Target, a helix-turn-helix type 11 domain-containing protein from Cytophagia: MEKQIERIERLHNLIRLKATGTPKECAEKLEISERQLYRLLDLMKELGAPVYYEVYYRAYCYEYEVEWSFGFKKLIKTY

Starting binder, an antibody Fv: VH: EVQLVQSGAEVKKPGASVKVSCKASGYDLLDSAIYWVRQAPGQGLEWIGEIALTKSKANFNEKFKSRATLTVDTSTSTAYLELSSLRSEDTAVYYCARYPASGYWGQGTLVTVSS VL: DIQMTQSPSSLSASVGDRVTITCKASQNVYNLLAWFQQKPGKAPKGLIYSAKYLRSGVPSRFSGSGSGTDFTLTISSLQPEDFATYYCQQQYSYPITFGQGTKVEIK

In silico complex, binder last:
């Protein structure tokens, strides 16, 4: 669980900077298998990430800017 | 919504040049590439090249590299394909497209090369 | 250059049939493969990208699978509007290449 959250954060930062490289290079940077990368990308898409691979940049990119966050927020009641 | 609207049909003589425009509209244009593809009558799809709307570097299929020029006018969000030294086998519908994320295609531009 | 080979080149099917089209790449393209539909006189329409993700507005009867060199497009229950030519395209490396197309016709 914690490794997957950490991997999402690392992958997110690489994508927004157009720094993933090819699927093979991206998997190497994250120290995971290609199969694990595809599962991680599947998860990101389930969470709403507009990720795709762009040949022009030879990298995974977002279609539009996104922000990633995870965790629980304390609800503040106002009366 | 992204839309790609292309310039109208062209009739050319062998040896001439043609310049096809592709105007992109929509909110997500800045970093995406515009691809150019052609389809001869009754034939499949052939990739010509691509250029990013915010960059001036184009990438080409080697088949077309000596005769094709891709440019972008970022102020109008318009991409251009120019193909020179036209031959009869260049008769085709020319499409601009945005790939792979959106799958938007222009309506096509028929270029007919005949003597 | 990465060659993309589709099978079959054409097929005849009836409404309600399950249709399977295959696409084979001459080299590893990872999962970076798209599928397109084209009707006569119309521009191609994107169906699937990255081998399996349906584009917005594409009916769920369309599905894609595969990675590496072998890919499949499946239409689970063919509808009248699905009679068209289908193309695969690798999106991994230049030059970008398409399969030769598969024409799906009414039986």
């Amino acid at each position: 669980m914690e490794k997957q959250i950490e991997r999402i954060e690392r992958l997110h930062n690489l994508i927004r900077l157009k720094a993933t490289g090819t699927p093979k290079e991206c998997a190497e940077k994250l120290e995971i298998s290609e199969r694990q990368l595809y599962r991680l990308l599947d998860l990101m898409k389930e969470l709403g990430a507009p990720v795709y691979y762009e040949v022009y940049y030879r990298a995974y990119c977002y279609e539009y800017e996104v922000e990633w966050s995870f965790g629980f927020k304390k609800l503040i009641k106002t009366y | 919504e992204v839309q790609l609207v292309q310039s109208g049909a062209e009739v050319k003589k062998p040896g001439a040049s043609v310049k096809v425009s592709c105007k992109a509209s929509g909110y997500d244009l800045l970093d995406s590439a515009i691809y150019w593809v052609r389809q001869a009558p009754g034939q499949g799809l052939e990739w010509i090249g691509e250029i990013a709307l915010t960059k001036s570097k184009a990438n080409f299929n080697e088949k077309f590299k000596s005769r094709a020029t891709l440019t972008v006018d970022t102020s109008t969000s318009t991409a251009y394909l120019e193909l020179s030294s036209l031959r009869s086998e260049d008769t085709a519908v020319y499409y601009c497209a945005r790939y792979p994320a959106s799958g938007y295609w222009g309506q096509g531009t028929l270029v007919t090369v005949s003597s | 250059d990465i060659q993309m080979t589709q099978s079959p080149s054409s097929l005849s099917a009836s409404v309600g049939d399950r249709v399977t089209i295959t696409c084979k790449a001459s080299q590893n393209v990872y999962n970076l493969l798209a599928w397109f539909q084209q009707k006569p006189g119309k521009a191609p329409k994107g169906l699937i990208y990255s081998a399996k993700y349906l584009r917005s507005g594409v009916p769920s009867r369309f599905s894609g699978s595969g990675s590496g060199t072998d890919f499949t497009l499946t239409i689970s229950s063919l509808q009248p509007e699905d009679f068209a030519t289908y193309y695969c395209q690798q999106q991994y490396s230049y030059p970008i290449t398409f399969g030769q197309g598969t024409k799906v016709e009414i039986k």

The site includes the target's helical residues P23, Y38, L41, D42 and K45, and a tyrosine-rich stretch from V51 to Y62. Binder residues are marked heavy or light and numbered sequentially along each chain. Nothing here is measured; structures and outcomes alike are computed. Each mutant is built on, and compared with, the incumbent, the best design so far.

Heavy A52 touches target Y56, light Y30 covers target P23, K24 and E34, and light Y92 meets target T22. Does it hurt binding to swap A to E at heavy position 52, Y to Q at light 30 and Y to H at light 92?

Result: Yes, predicted binding suffers badly. No reliable pose emerges, so the contacts cannot show which swap is responsible.

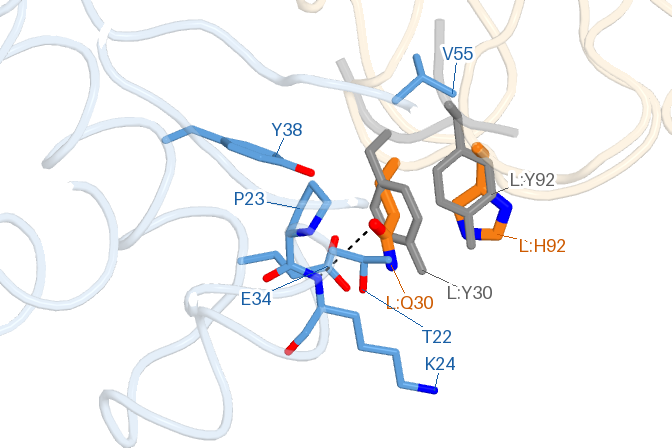
Y to Q at light 30 and Y to H at light 92, old side chains gray and new orange, with target T22, P23, K24 and E34 in blue. The close-ups each come from a single predicted structure, whose polar contacts are dashed; only those that persist from model to model count as bonds in the text.

Light Y53 hydrogen-bonds to target D42 and leans on K45, while light Y92 and I96 touch target T22 and V55 respectively. Is binding lower or higher after Y to D at light position 53, Y to K at light 92 and I to P at light 96?

Result: Predicted binding is far lower. The pose is uncertain, though the new aspartate might repel target D42.

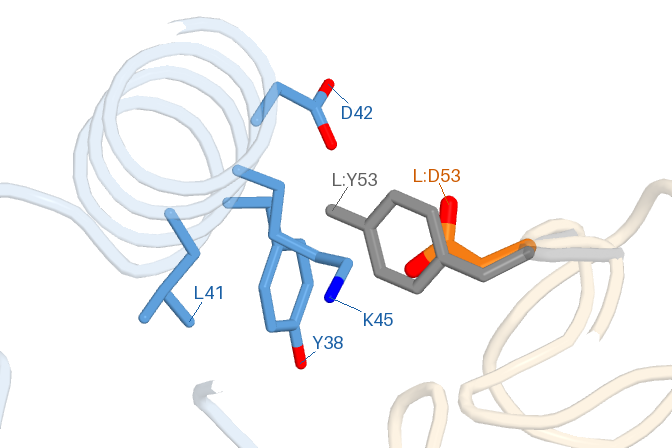
Y to D at light 53, overlaid on the earlier pose near target D42 and K45.

Heavy S102 has no stable contact, whereas light Y30 covers the target's P23 patch. Is binding diminished by S to K at heavy position 102 with Y to M at light 30?

Result: Yes, greatly, in the prediction. No dependable pose forms; losing the light 30 ring is one possible cause.

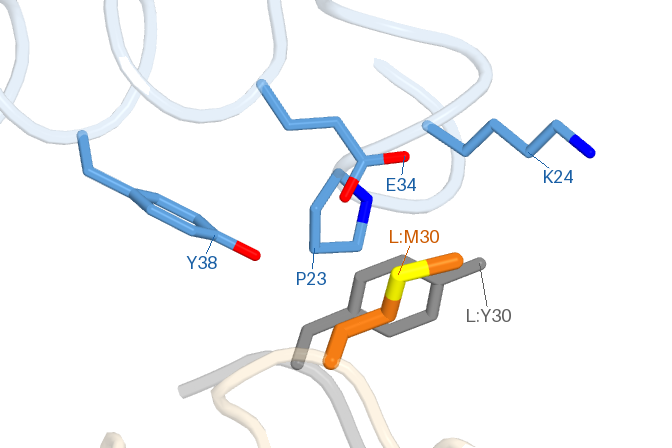
Y to M at light 30, near target P23, K24 and E34.

Light Y53 contacts target D42 and K45, and light Y94 rests on target V55. Would Y to R at light position 53 and Y to T at light 94 make the complex more or less stable?

Result: Much less stable, as modelled. Two contacting rings are gone, but the pose is too uncertain to assign blame.

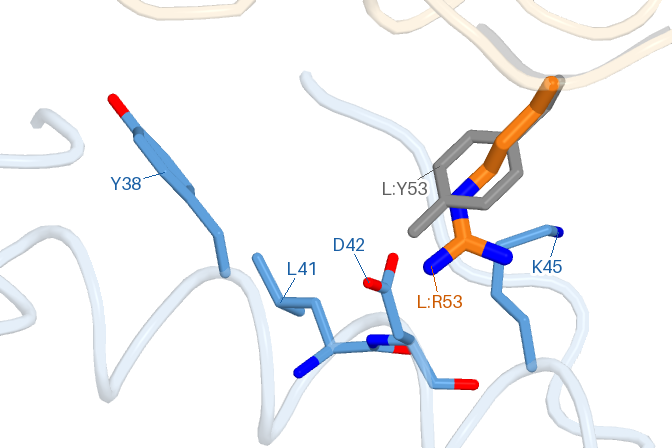
Y to R at light 53, overlaid on the earlier pose near target D42 and K45.

Heavy D28 grazes target E63, and light N31 lies against target Y38. Will D to N at heavy position 28 and N to R at light 31 let the binder engage more strongly?

Result: Yes, predicted binding is stronger, and this mutant becomes the incumbent. Light R31 keeps target Y38 and adds a salt bridge to D42. Heavy N28 makes no lasting contact, so the arginine is the likelier contributor, although neither swap is tested alone.

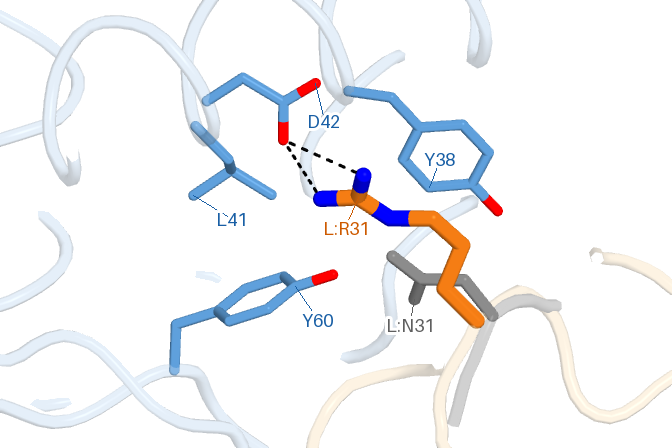
N to R at light 31, near target Y38 and D42.

Light Y49, a framework residue, hydrogen-bonds to target K45 and touches Y52; light Y94 meets target V55. How do Y to L at light position 49 and Y to K at light 94 affect recognition?

Result: Predicted recognition suffers. Light K94 still reaches target V55, but light L49 loses both contacts, plausibly because leucine is shorter and lacks a hydroxyl.

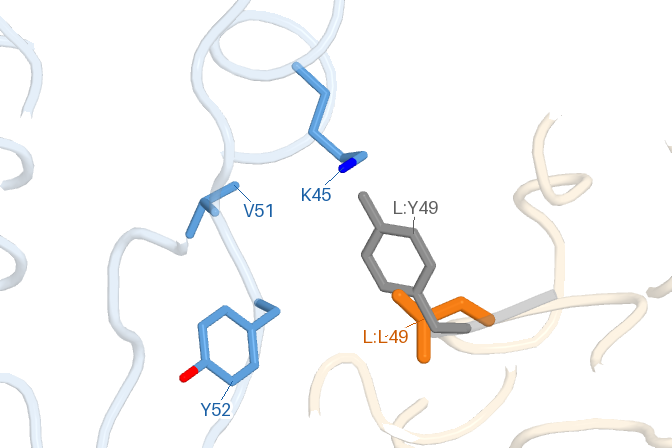
Y to L at light 49, near target K45 and Y52.

Heavy D31 salt-bridges target K18 and contacts Y57, light Y53 meets target D42 and K45, and light S93 brushes target V55. Does it hurt binding to swap D to N at heavy position 31, Y to W at light 53 and S to D at light 93?

Result: No, it is predicted to help, and all three swaps enter the incumbent. Heavy N31 hydrogen-bonds to target K18 and Y52. Light W53 keeps the old contacts and adds target L41 and V51, while light D93 pairs with target R58. Broader nonpolar coverage and the new salt bridge may both contribute.

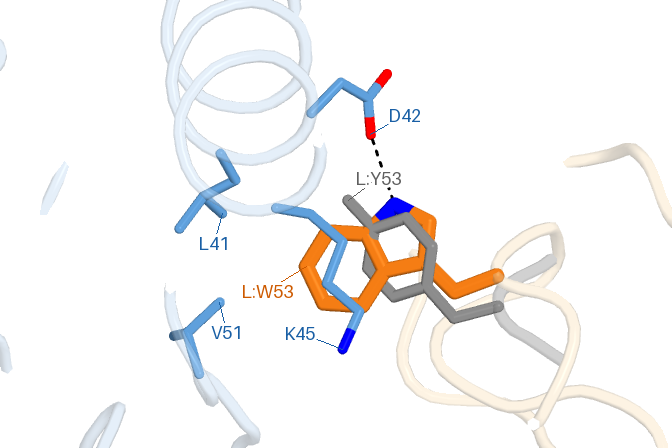
Y to W at light 53, near target L41, D42, K45 and V51.

Light W53 now spans that target patch, and light Y94 touches target V55 and hydrogen-bonds to the Y56 backbone. Is binding lower or higher after W to R at light position 53 and Y to D at light 94?

Result: Far lower, by prediction, with no trustworthy pose. Charged groups probably substitute poorly for rings against these partly nonpolar surfaces.

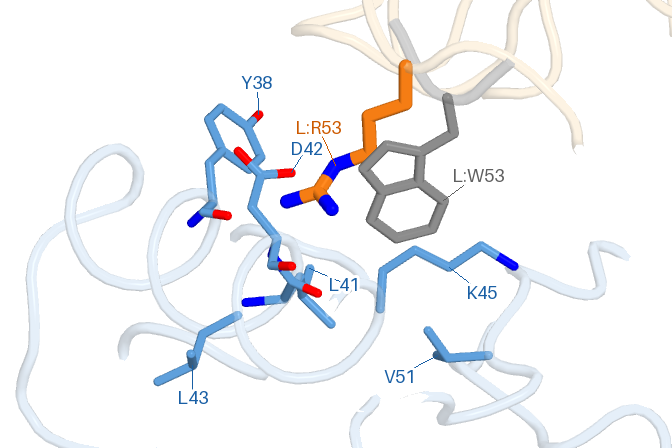
W to R at light 53, overlaid on the earlier pose near target L41, D42, K45 and V51.

Heavy E50 rests on target Y56, close to the like charge of E54; light Y94 holds target V55 and Y56. Is binding diminished by E to K at heavy position 50 with Y to S at light 94?

Result: Yes, computed binding is diminished. Heavy K50 salt-bridges target E54, but light S94 loses its hold and several heavy contacts with target Y56 vanish. Those losses seem to outweigh the better charge match.

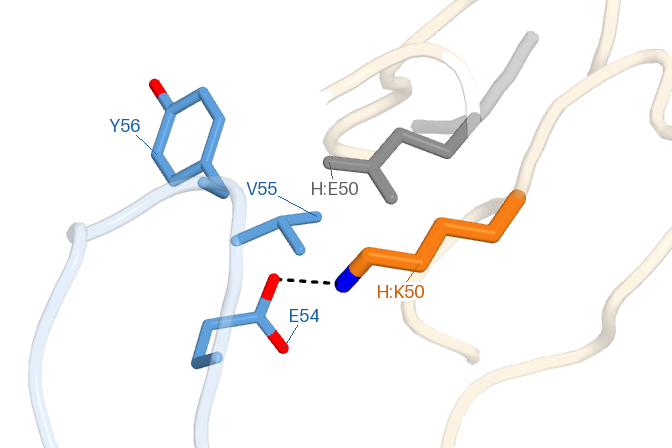
E to K at heavy 50, near target E54, V55 and Y56.

Heavy Y104 skims target E63, and light R31 engages target Y38 and D42. Would Y to H at heavy position 104 and R to K at light 31 make the complex more or less stable?

Result: Less stable, as predicted here. Heavy H104 makes no stable contact, and light K31 keeps target Y38 without the salt bridge. Positive charge alone seems insufficient; arginine's longer reach may matter.

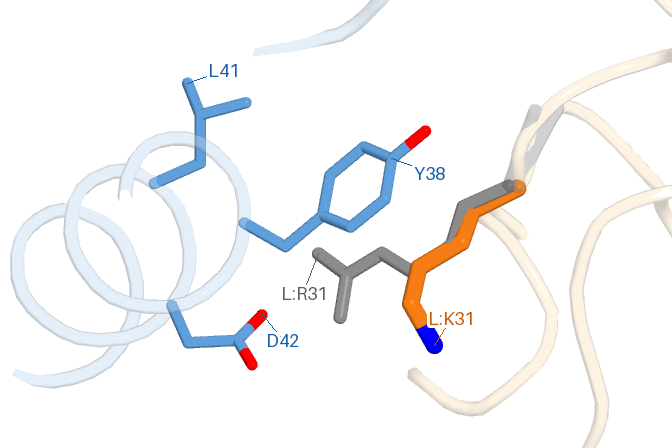
R to K at light 31, near target Y38, L41 and D42.

Heavy Y104 only grazes target E63, while light Y30 covers target P23, K24 and E34. Will Y to W at heavy position 104 and Y to L at light 30 strengthen engagement?

Result: No, predicted engagement is far weaker. Heavy W104 settles against target E63, but light L30 retains only target P23, and light L32 and Y92 lose nearby contacts. The tyrosine may support this whole corner, consistent with the glutamine and methionine mutants.

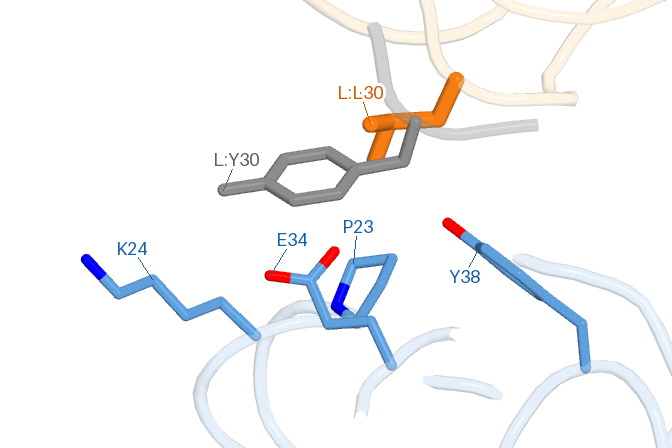
Y to L at light 30, near target P23, K24 and E34.

Heavy A33 scarcely reaches target E54, and light Y92 sits on target T22. What do A to L at heavy position 33 and Y to F at light 92 do to recognition?

Result: Predicted recognition is essentially the same, and the incumbent stays. Light F92 keeps target T22, suggesting that the hydroxyl is dispensable. Heavy L33 gains packing against target E54 and Y56, perhaps offset by losses elsewhere, including the salt bridge to target R58.

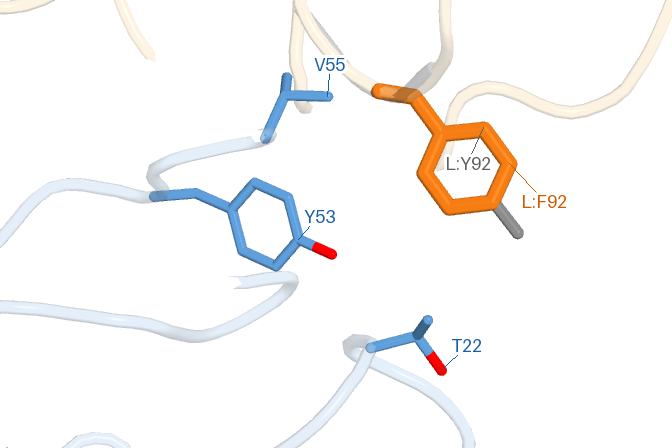
Y to F at light 92, near target T22, Y53 and V55.

Light R31, Y49 and D93 make polar links to target D42, K45 and R58 respectively. Does it hurt to swap R to K at light position 31, Y to L at light 49 and D to G at light 93?

Result: Yes, modelled binding suffers. Light K31 still touches target Y38, but all three links disappear, which probably explains the decline.

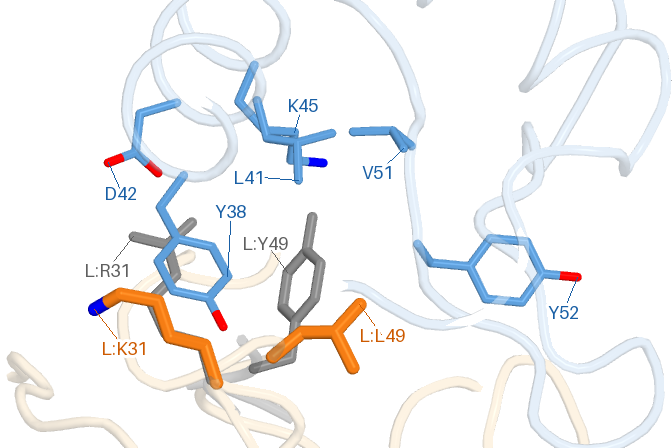
R to K at light 31 and Y to L at light 49, near target Y38, D42 and K45.

Heavy Y27 has no lasting contact, and heavy Y99 lies against target Y52. Is binding lower or higher after Y to D at heavy position 27 and Y to W at heavy 99?

Result: Neither; predicted binding is about the same, so the incumbent stands. Heavy D27 stays uninvolved, and heavy W99 keeps target Y52 while adding E63. Either ring appears to serve.

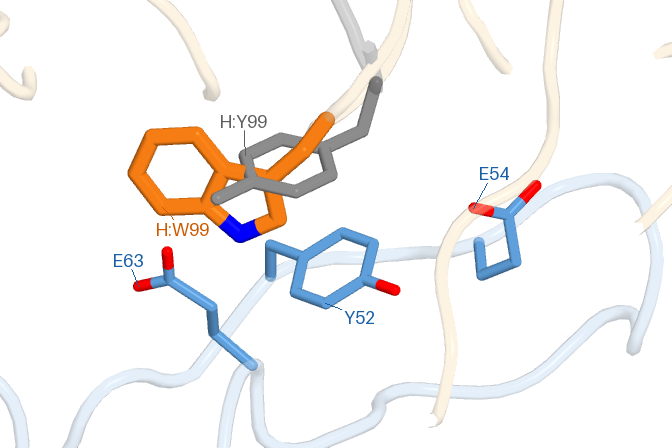
Y to W at heavy 99, near target Y52 and E63.

Light R31 touches target Y38 and pairs with D42, while light D93 pairs with target R58. Is binding diminished by R to W at light position 31 with D to A at light 93?

Result: Yes, it is predicted to fall. Light W31 spreads over target P23, E34, L37, Y38 and L41 and hydrogen-bonds to Y60. However, both salt bridges go, and light W53 loses target L41 and V51. The extra surface apparently cannot compensate.

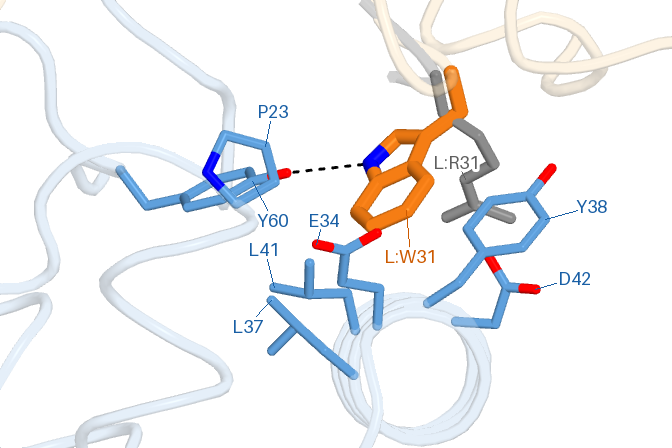
R to W at light 31, near target L37, Y38, L41 and Y60.

Heavy L30 touches target E65, and light R31 holds target Y38 and D42. Would L to T at heavy position 30 and R to G at light 31 make the complex more or less stable?

Result: The modelled complex is less stable. Neither replacement keeps a steady contact, presumably for lack of reach, and light W53 again loses target L41.

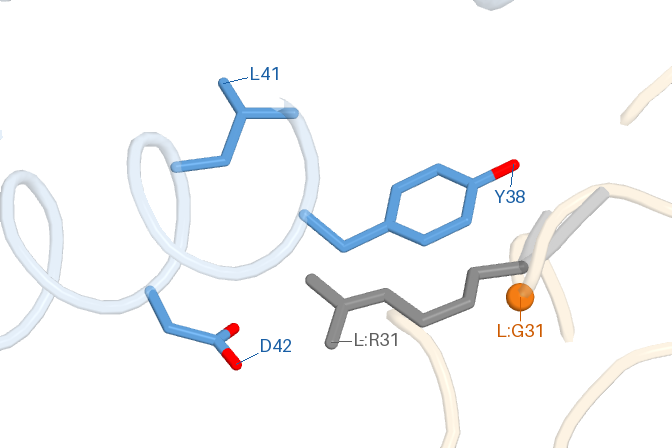
R to G at light 31, near target Y38, L41 and D42.

Heavy N59 brushes target Y56, and light W53 contacts target L41, D42, K45 and V51. Will N to I at heavy position 59 and W to R at light 53 let the binder engage more strongly?

Result: No, far less strongly, by prediction. Heavy I59 rests on target Y56, and light R53 salt-bridges target D42 and keeps K45, but gives up L41 and V51. Every mutant with a charge at light 53 fares badly, suggesting that this spot prefers a ring.

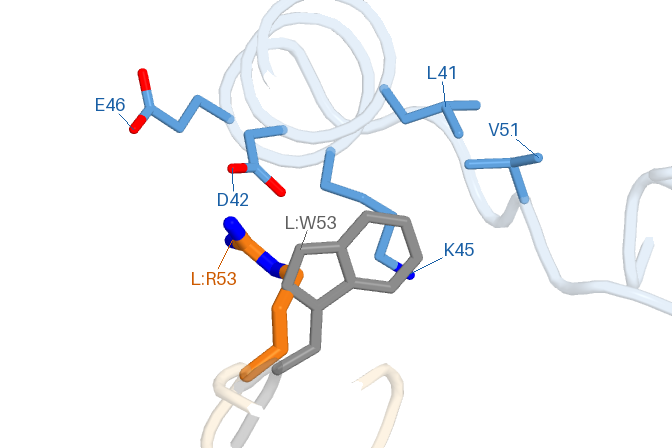
W to R at light 53, near target L41, D42, K45 and V51.

The best design overall carries D to N at heavy positions 28 and 31, N to R at light 31, Y to W at light 53 and S to D at light 93. Its interface is confidently modelled, and it is predicted to bind far better than the starting binder.

Final sequence: VH: EVQLVQSGAEVKKPGASVKVSCKASGYNLLNSAIYWVRQAPGQGLEWIGEIALTKSKANFNEKFKSRATLTVDTSTSTAYLELSSLRSEDTAVYYCARYPASGYWGQGTLVTVSS VL: DIQMTQSPSSLSASVGDRVTITCKASQNVYRLLAWFQQKPGKAPKGLIYSAKWLRSGVPSRFSGSGSGTDFTLTISSLQPEDFATYYCQQQYDYPITFGQGTKVEIK

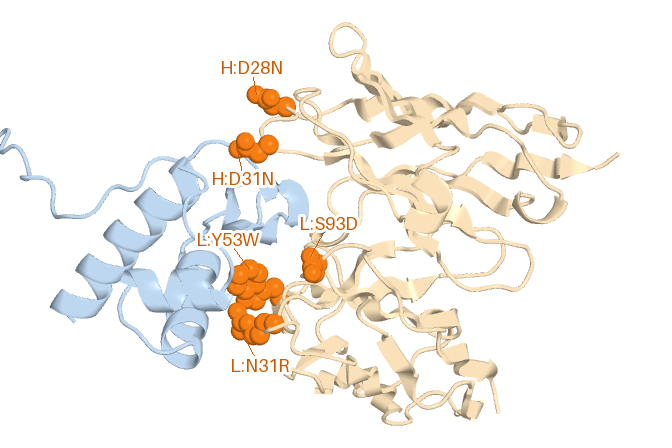
The final complex, target pale blue and binder pale orange, with side chains that differ from the start as orange spheres.

Against this target, the predictions favor aromatic packing flanked by well-placed charges, although the swaps come in groups and individual roles are inferred. On the target's helix, they favor arginine at light 31 for target Y38 and D42, tryptophan at light 53 for target L41, K45 and nearby V51, and tyrosine at light 49 for target K45. Elsewhere they favor tyrosines at light 30 and 94, over target P23 and V55, and aspartate at light 93 opposite target R58, with the heavy-chain contacts around target Y56 preserved.

Light 92 and heavy 99 appear to tolerate a different ring. The predictions argue against giving up the rings at light 30, 53 or 94, replacing light R31 even with lysine, or gaining a new salt bridge at the expense of established packing.